Side-chain replacements in a minibinder against KaiA

The target was KaiA, a protein of the cyanobacterial circadian clock.

Target sequence: MNGCQQPKQQSFFQQMTKAEQQAFLQELKSDYRQILIDYFTTDKTLKEKIDKFINAVFCANIPVPQIIEIHMELIDEFSKQLKLEGRSDETLLDYRLTLIDILAHLCELYRRSLLK

The site was a helical surface running from Val64 to Ile75 and from Glu90 to Leu114, where hydrophobic side chains lay among charged ones such as Glu69, Arg96 and Asp101.

Starting binder, 82 residues: SKEKEKEILEFLEDFLFAAAKAYKTGKPQIVKFGDAELIVTKDMEIAKKEFLKFSKKNGILKESEEIKRLAEKVAFLLRFFN

Here is the predicted structure of the unmutated complex.
Amino acid sequence: MNGCQQPKQQSFFQQMTKAEQQAFLQELKSDYRQILIDYFTTDKTLKEKIDKFINAVFCANIPVPQIIEIHMELIDEFSKQLKLEGRSDETLLDYRLTLIDILAHLCELYRRSLLK
Amino acid sequence: SKEKEKEILEFLEDFLFAAAKAYKTGKPQIVKFGDAELIVTKDMEIAKKEFLKFSKKNGILKESEEIKRLAEKVAFLLRFFN
Repeated sequence: MNGCQQPKQQSFFQQMTKAEQQAFLQELKSDYRQILIDYFTTDKTLKEKIDKFINAVFCANIPVPQIIEIHMELIDEFSKQLKLEGRSDETLLDYRLTLIDILAHLCELYRRSLLK
Repeated sequence: SKEKEKEILEFLEDFLFAAAKAYKTGKPQIVKFGDAELIVTKDMEIAKKEFLKFSKKNGILKESEEIKRLAEKVAFLLRFFN
């Protein structure tokens, strides 16, 4: 599990059934939601949660558009909640920018996997 | 500046959303940065090249080394869209 290598053939995710894919994506969405909630708190385990998420994405070879869709779904959910509470749109921008940070970490794993 | 950096980060996110949508649907997407517009198509190699060209032309790659590296990582990630 730790230190997995990216598959050379059809990805682990693509070999799953549709039901397995949906369950896997729902678990990823749940993990990502917790990262977003914790991102702007003083959570000392945040880096560990991000690393776990990134490794799960990398090891399963999840297509990047799927991660973007999960992020967009969560941003929409948070936007609706913030509007109901009458809170600032500036908080929403902070949530949006976490995607860039997460994907930058994923990029580093891909870059290292291509070096020999 | 902080305001310029924020505008650039929003553009990078908008580009990622547009790339995902163009890839999934096949329909070209339009991403704005100030008064300039970038067209993002389904072909991720073309999208990467046009994104980097657009980013250079609009001063994004000269804002800071951190921004330049981030834009290059965004472009690199398009290789993993499938």

The binder faced KaiA mainly with helices 1 and 3. All structures and outcomes were computational predictions, and none was checked by experiment. Each mutant of the binder was made from and compared with the best design so far, called the reference.

1. Phe76→Glu lowered predicted affinity. In helix 3, the phenyl ring had rested against KaiA's Cys107, Tyr110, Arg111 and Leu114, and the mutant could not be placed reliably. A carboxylate was probably a poor match for this largely nonpolar patch, despite the nearby arginine.

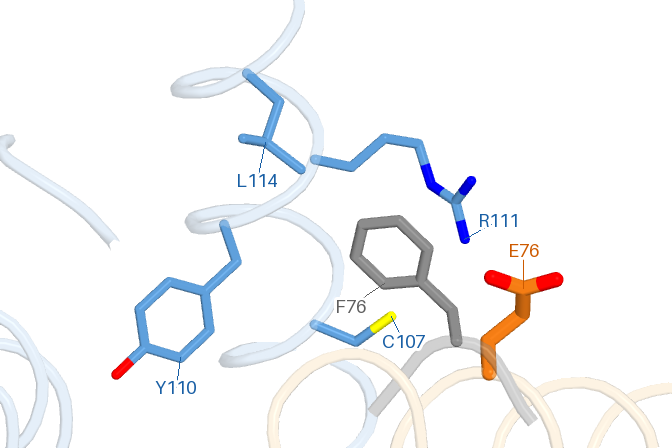
Phe76→Glu, with the old side chain in gray, the new one in orange, and target residues Cys107, Tyr110, Arg111 and Leu114 in blue. Dashes in these pictures mark polar contacts in a single prediction; the discussion ignores those that don't recur across predictions.

2. With Asp14→Trp + Lys73→Phe, predicted binding was far weaker. Asp14 had formed a salt bridge with target Arg96, while Lys73 had lain against target Ala104 and Cys107. Exchanging both charges for bulky rings left no dependable binding pose, and neither replacement could be blamed individually.

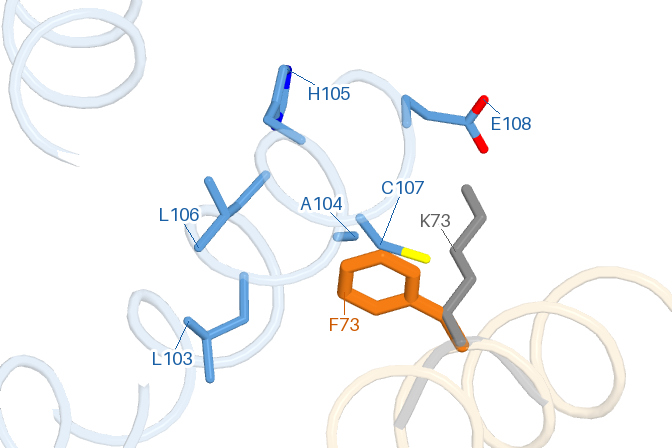
Lys73→Phe, laid onto the reference pose, beside target residues Leu103 to Glu108.

3. Lys73→Trp alone made the design less likely to bind, by the model. Its placement was again uncertain. A rigid indole may have fitted less easily than a flexible lysine over KaiA's Ala104 and Cys107.

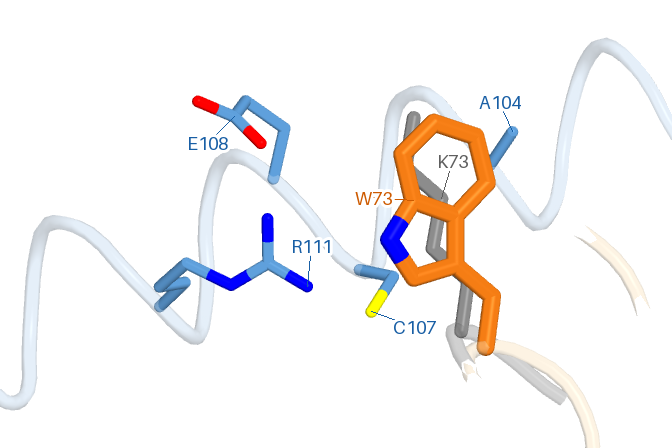
Lys73→Trp with target Ala104, Cys107, Glu108 and Arg111.

4. For Leu12→Asn, predicted affinity was lower. This helix 1 leucine had only grazed target Ile100, and asparagine made no consistent contact. Elsewhere, binder Asp14 lost its salt bridge to target Arg96, and binder Phe80 its backbone hydrogen bond to target Val64. The polar amide may have disturbed hydrophobic packing around helix 1, though the contacts did not settle the cause.

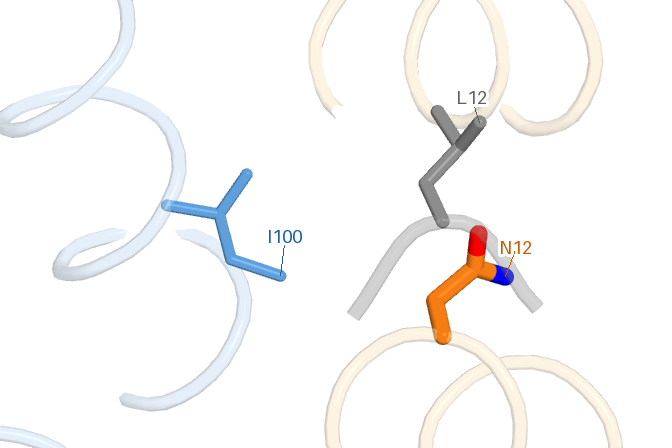
Leu12→Asn near target Ile100.

5. Leu16→Phe weakened predicted binding sharply. The leucine, in helix 1, had met KaiA's Ile68, and the mutant had no well-defined position on the target. Since both side chains are hydrophobic, the larger, flatter ring probably failed on fit.

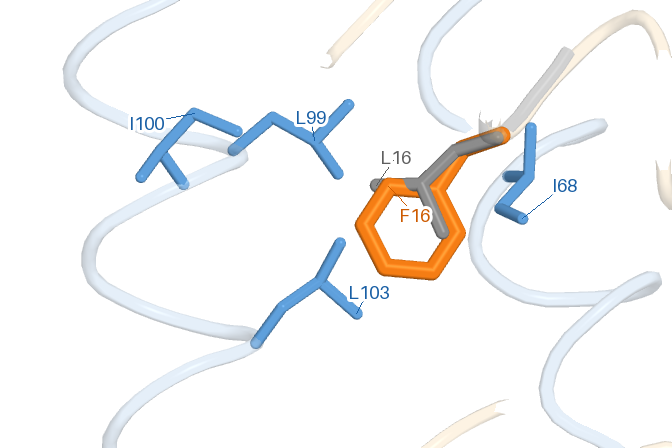
Leu16→Phe among target Ile68, Leu99, Ile100 and Leu103.

6. Phe81→Ile gave a much lower predicted affinity. From the C-terminal loop, Phe81 had covered target Val64, Pro65 and Ile68. The model found no convincing complex with isoleucine, suggesting that a shorter, branched side chain could not span this patch.

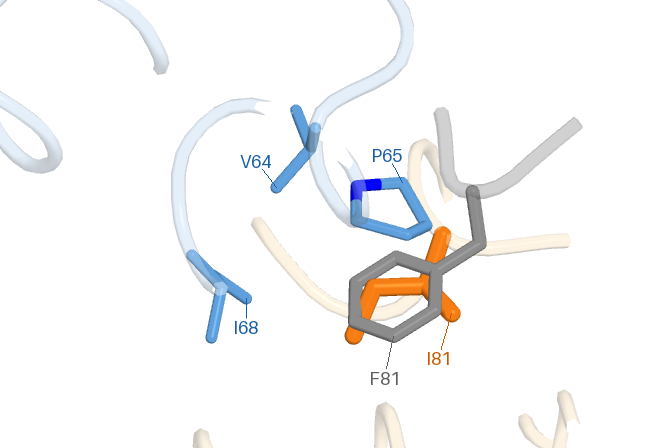
Phe81→Ile with target Val64, Pro65 and Ile68.

7. Leu77→Ile made predicted binding far stronger, and this mutant became the reference. Isoleucine kept the helix 3 contacts with target Leu103 and Cys107 and added Ala104. Binder Leu12 and Lys73 now both leaned on target Ile100, and Lys73 formed a salt bridge with target Asp101. Branching closer to the backbone apparently seated the helices better. The Asp14 salt bridge and Phe80 hydrogen bond disappeared, as in mutant 4, so the binder seemed to need neither.

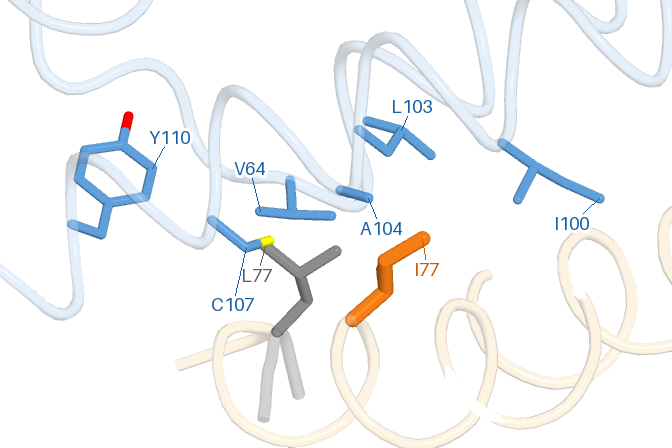
Leu77→Ile with target residues including Ile100, Leu103, Ala104 and Cys107.

8. Leu9→Thr left predicted affinity about the same and was not kept. The helix 1 leucine had touched KaiA's Leu93 and Leu97, whereas the smaller threonine reached only Leu97. The lost contact seemed to matter little.

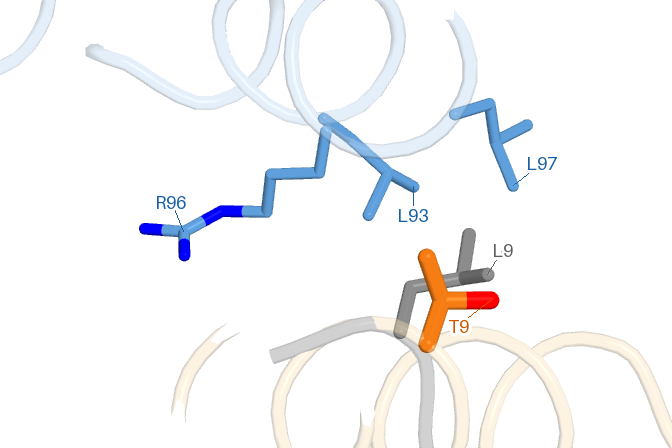
Leu9→Thr with target Leu93, Arg96 and Leu97.

9. Phe76→Ile + Ile77→Leu was far less likely to bind, by the model. Position 76 let go of target Cys107, Glu108 and Arg111, and position 77 of Leu103. In binder helix 1, Phe17 and Ala20 lost target Ile68, although Lys6 and Glu13 gained contacts. Undoing mutant 7 could have explained the drop alone, leaving the cost of Ile76 unclear.

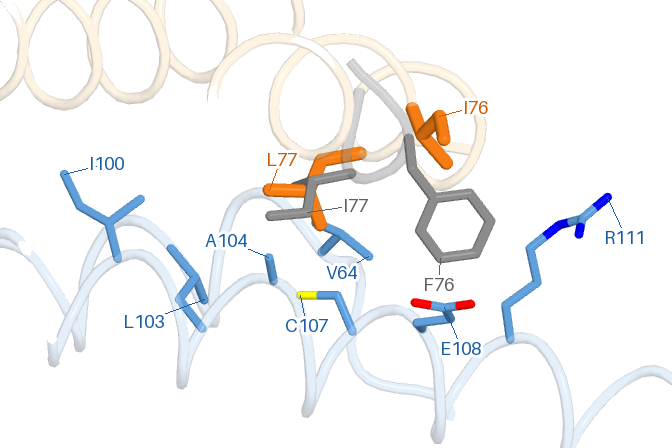
Phe76→Ile + Ile77→Leu with target residues including Leu103, Ala104, Cys107, Glu108 and Arg111.

10. Ile77→Leu + Phe81→Leu also gave much weaker predicted binding. Leu77 lost target Ala104, while Leu81 kept Pro65 but no longer reached Val64 or Ile68. Binder Phe17, Ala20 and Tyr23 lost packing too. The reduced coverage at position 81 fitted the reading of mutant 6, but its effect could not be separated from the reversal at 77.

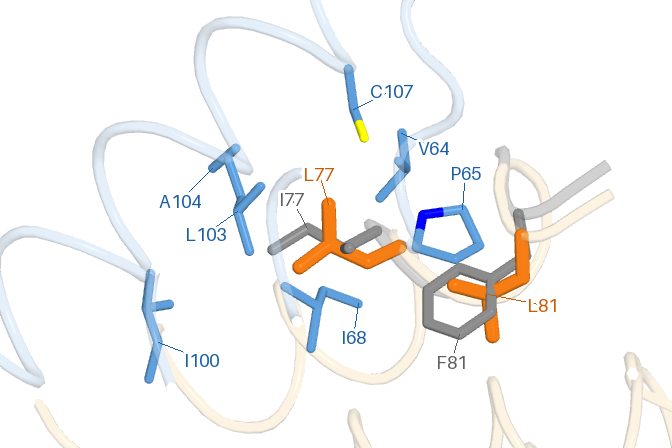
Ile77→Leu + Phe81→Leu with target residues including Val64, Pro65, Ile68, Leu103 and Ala104.

11. Glu10→Lys + Phe17→Trp raised predicted affinity, and both were carried into the new reference. Phe17 had contacted KaiA's Ile68, His71 and Met72; the indole lay against Glu69 and Met72, while binder Glu13 gained packing with target His71 and Met72. Lys10 touched target Arg96 as the glutamate had, but brought like charges together. The larger ring may have outweighed that repulsion, although neither replacement was tested alone.

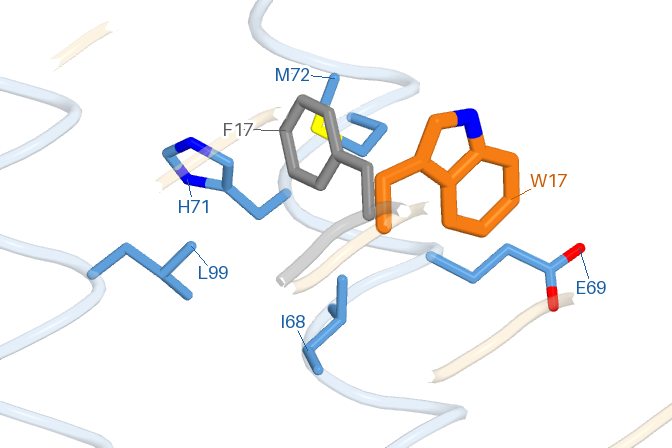
Phe17→Trp with target Ile68, Glu69, His71, Met72 and Leu99.

12. After Trp17→Ile, predicted binding was weaker. Isoleucine retained target Met72 but not Glu69, and binder Glu13 also parted from Met72. This supported the idea that a broad aromatic face suited position 17.

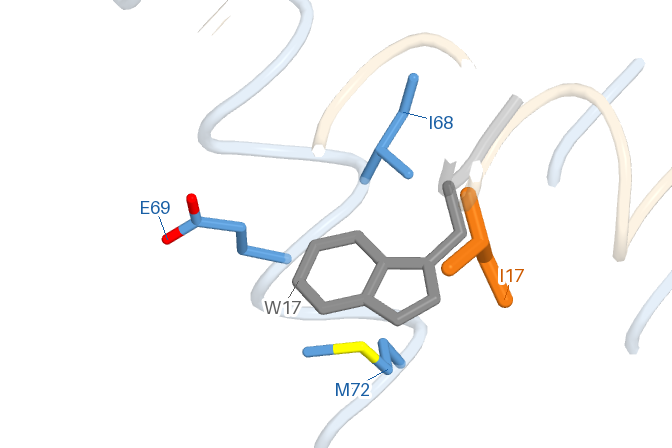
Trp17→Ile beside target Ile68, Glu69 and Met72.

13. Leu61→Thr was about as likely to bind as the reference, by the model, and was not retained. Neither side chain at this loop position had lasting contact with KaiA, which probably explained the tolerance.

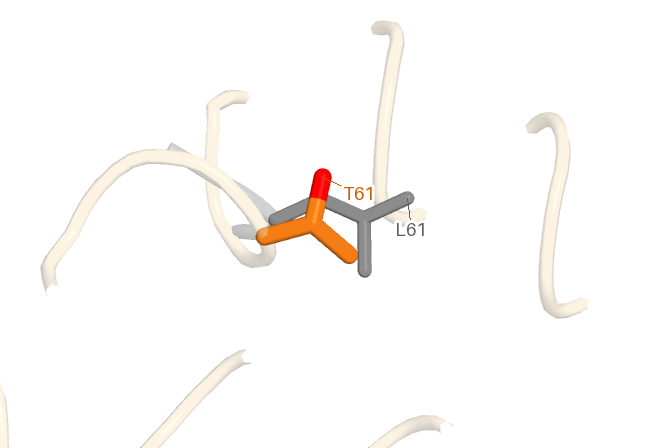
Leu61→Thr, with no target residue close enough to be drawn.

14. With Glu13→Asp + Phe76→Leu, predicted affinity was far lower. The shorter aspartate preserved the salt bridge to target Arg96 but lost the hydrogen bond to His71 and the packing against His71 and Met72. Leu76 merely brushed target Cys107, where the ring had also reached Glu108 and Arg111, and binder Ile77 lost target Ala104. Both replacements kept charge or hydrophobicity while giving up reach, and either could have been responsible.

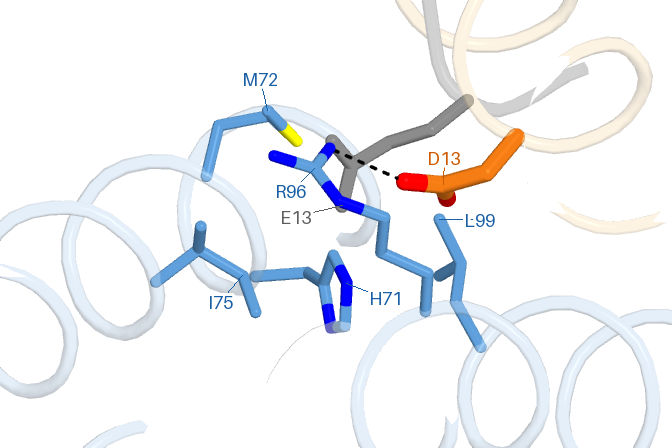
Glu13→Asp with target His71, Met72, Ile75, Arg96 and Leu99.

15. Trp17→Leu + Phe80→Met greatly weakened predicted binding. Like isoleucine before it, Leu17 held target Met72 without Glu69, and binder Glu13 lost its packing against target His71. Met80 touched the same KaiA residues as Phe80, namely Cys107, Tyr110 and Arg111. The visible losses centred on helix 1, but a cost from removing the ring at 80 could not be excluded.

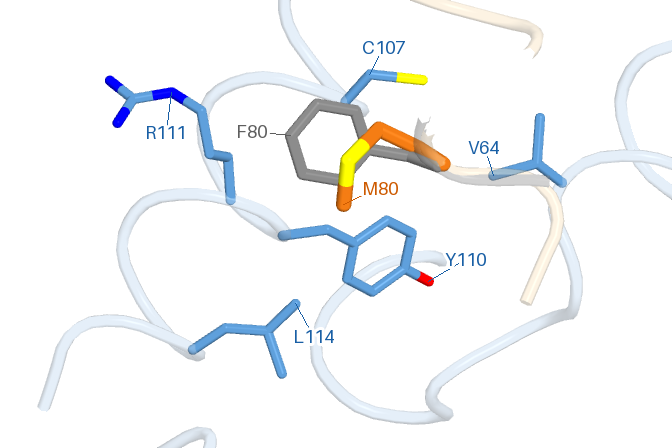
Phe80→Met with target Val64, Cys107, Tyr110, Arg111 and Leu114.

16. Glu13→Lys + Leu16→Tyr left the design much less likely to bind, by the model. No reliable pose emerged. Lysine put a positive charge where glutamate had paired with target Arg96 and His71, and tyrosine put a ring where leucine had met target Ile68. Repulsion and crowding were both plausible, the latter echoing mutant 5.

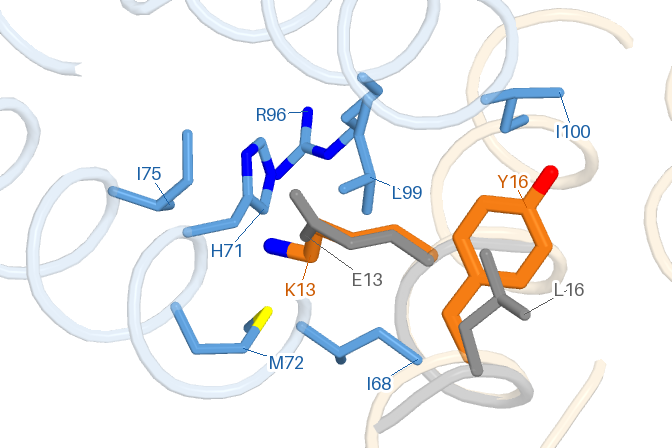
Glu13→Lys + Leu16→Tyr, laid onto the reference pose, with target residues including Ile68, His71, Met72 and Arg96.

17. Leu9→Ile + Tyr23→Phe gave higher predicted affinity and became the reference. Ile9 touched target Leu93, Arg96 and Leu97, as leucine had in the preceding reference, and Phe23 stayed against target Pro65. These unchanged contacts did not explain the gain, which could have come from the altered branching, the removed hydroxyl or both.

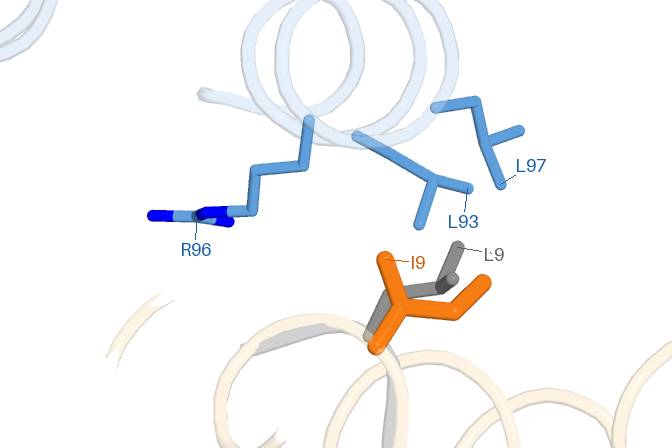
Leu9→Ile with target Leu93, Arg96 and Leu97.

Mutant 17 was the best design overall, with a confidently modelled interface and far stronger predicted binding than the start. It carried Leu9→Ile + Glu10→Lys + Phe17→Trp + Tyr23→Phe + Leu77→Ile.

Final binder: SKEKEKEIIKFLEDFLWAAAKAFKTGKPQIVKFGDAELIVTKDMEIAKKEFLKFSKKNGILKESEEIKRLAEKVAFILRFFN

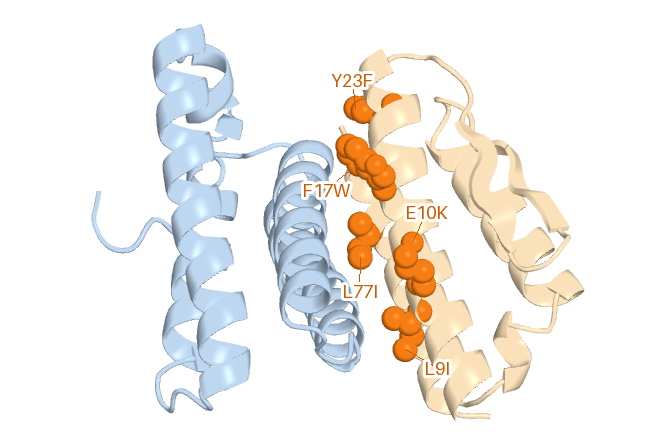
The final complex, with KaiA in pale blue, the binder in pale orange, and side chains that differ from the start as orange spheres.

The predictions favored closely fitted hydrophobic side chains, supported by charge pairs. In and just after binder helix 3, that meant isoleucine rather than leucine at 77, over target Leu103, Ala104 and Cys107. It also meant phenylalanine at 76, beside target Cys107 and Arg111, and at 81, across target Val64, Pro65 and Ile68; the case for Phe80 was less certain. A flexible lysine at 73 reached target Asp101.

In binder helix 1, the model preferred leucine at 12 and 16, a large aromatic at 17 against target Met72, and probably glutamate at 13, long enough to engage both His71 and Arg96 of KaiA. Ile9, Lys10 and Phe23 entered only in paired replacements, so their individual value remained open. The changes to avoid were aromatic rings at 16 or 73, asparagine at 12, an acid at 76, smaller aliphatic side chains at 17 or 81 and, more tentatively, a shorter or positive side chain at 13.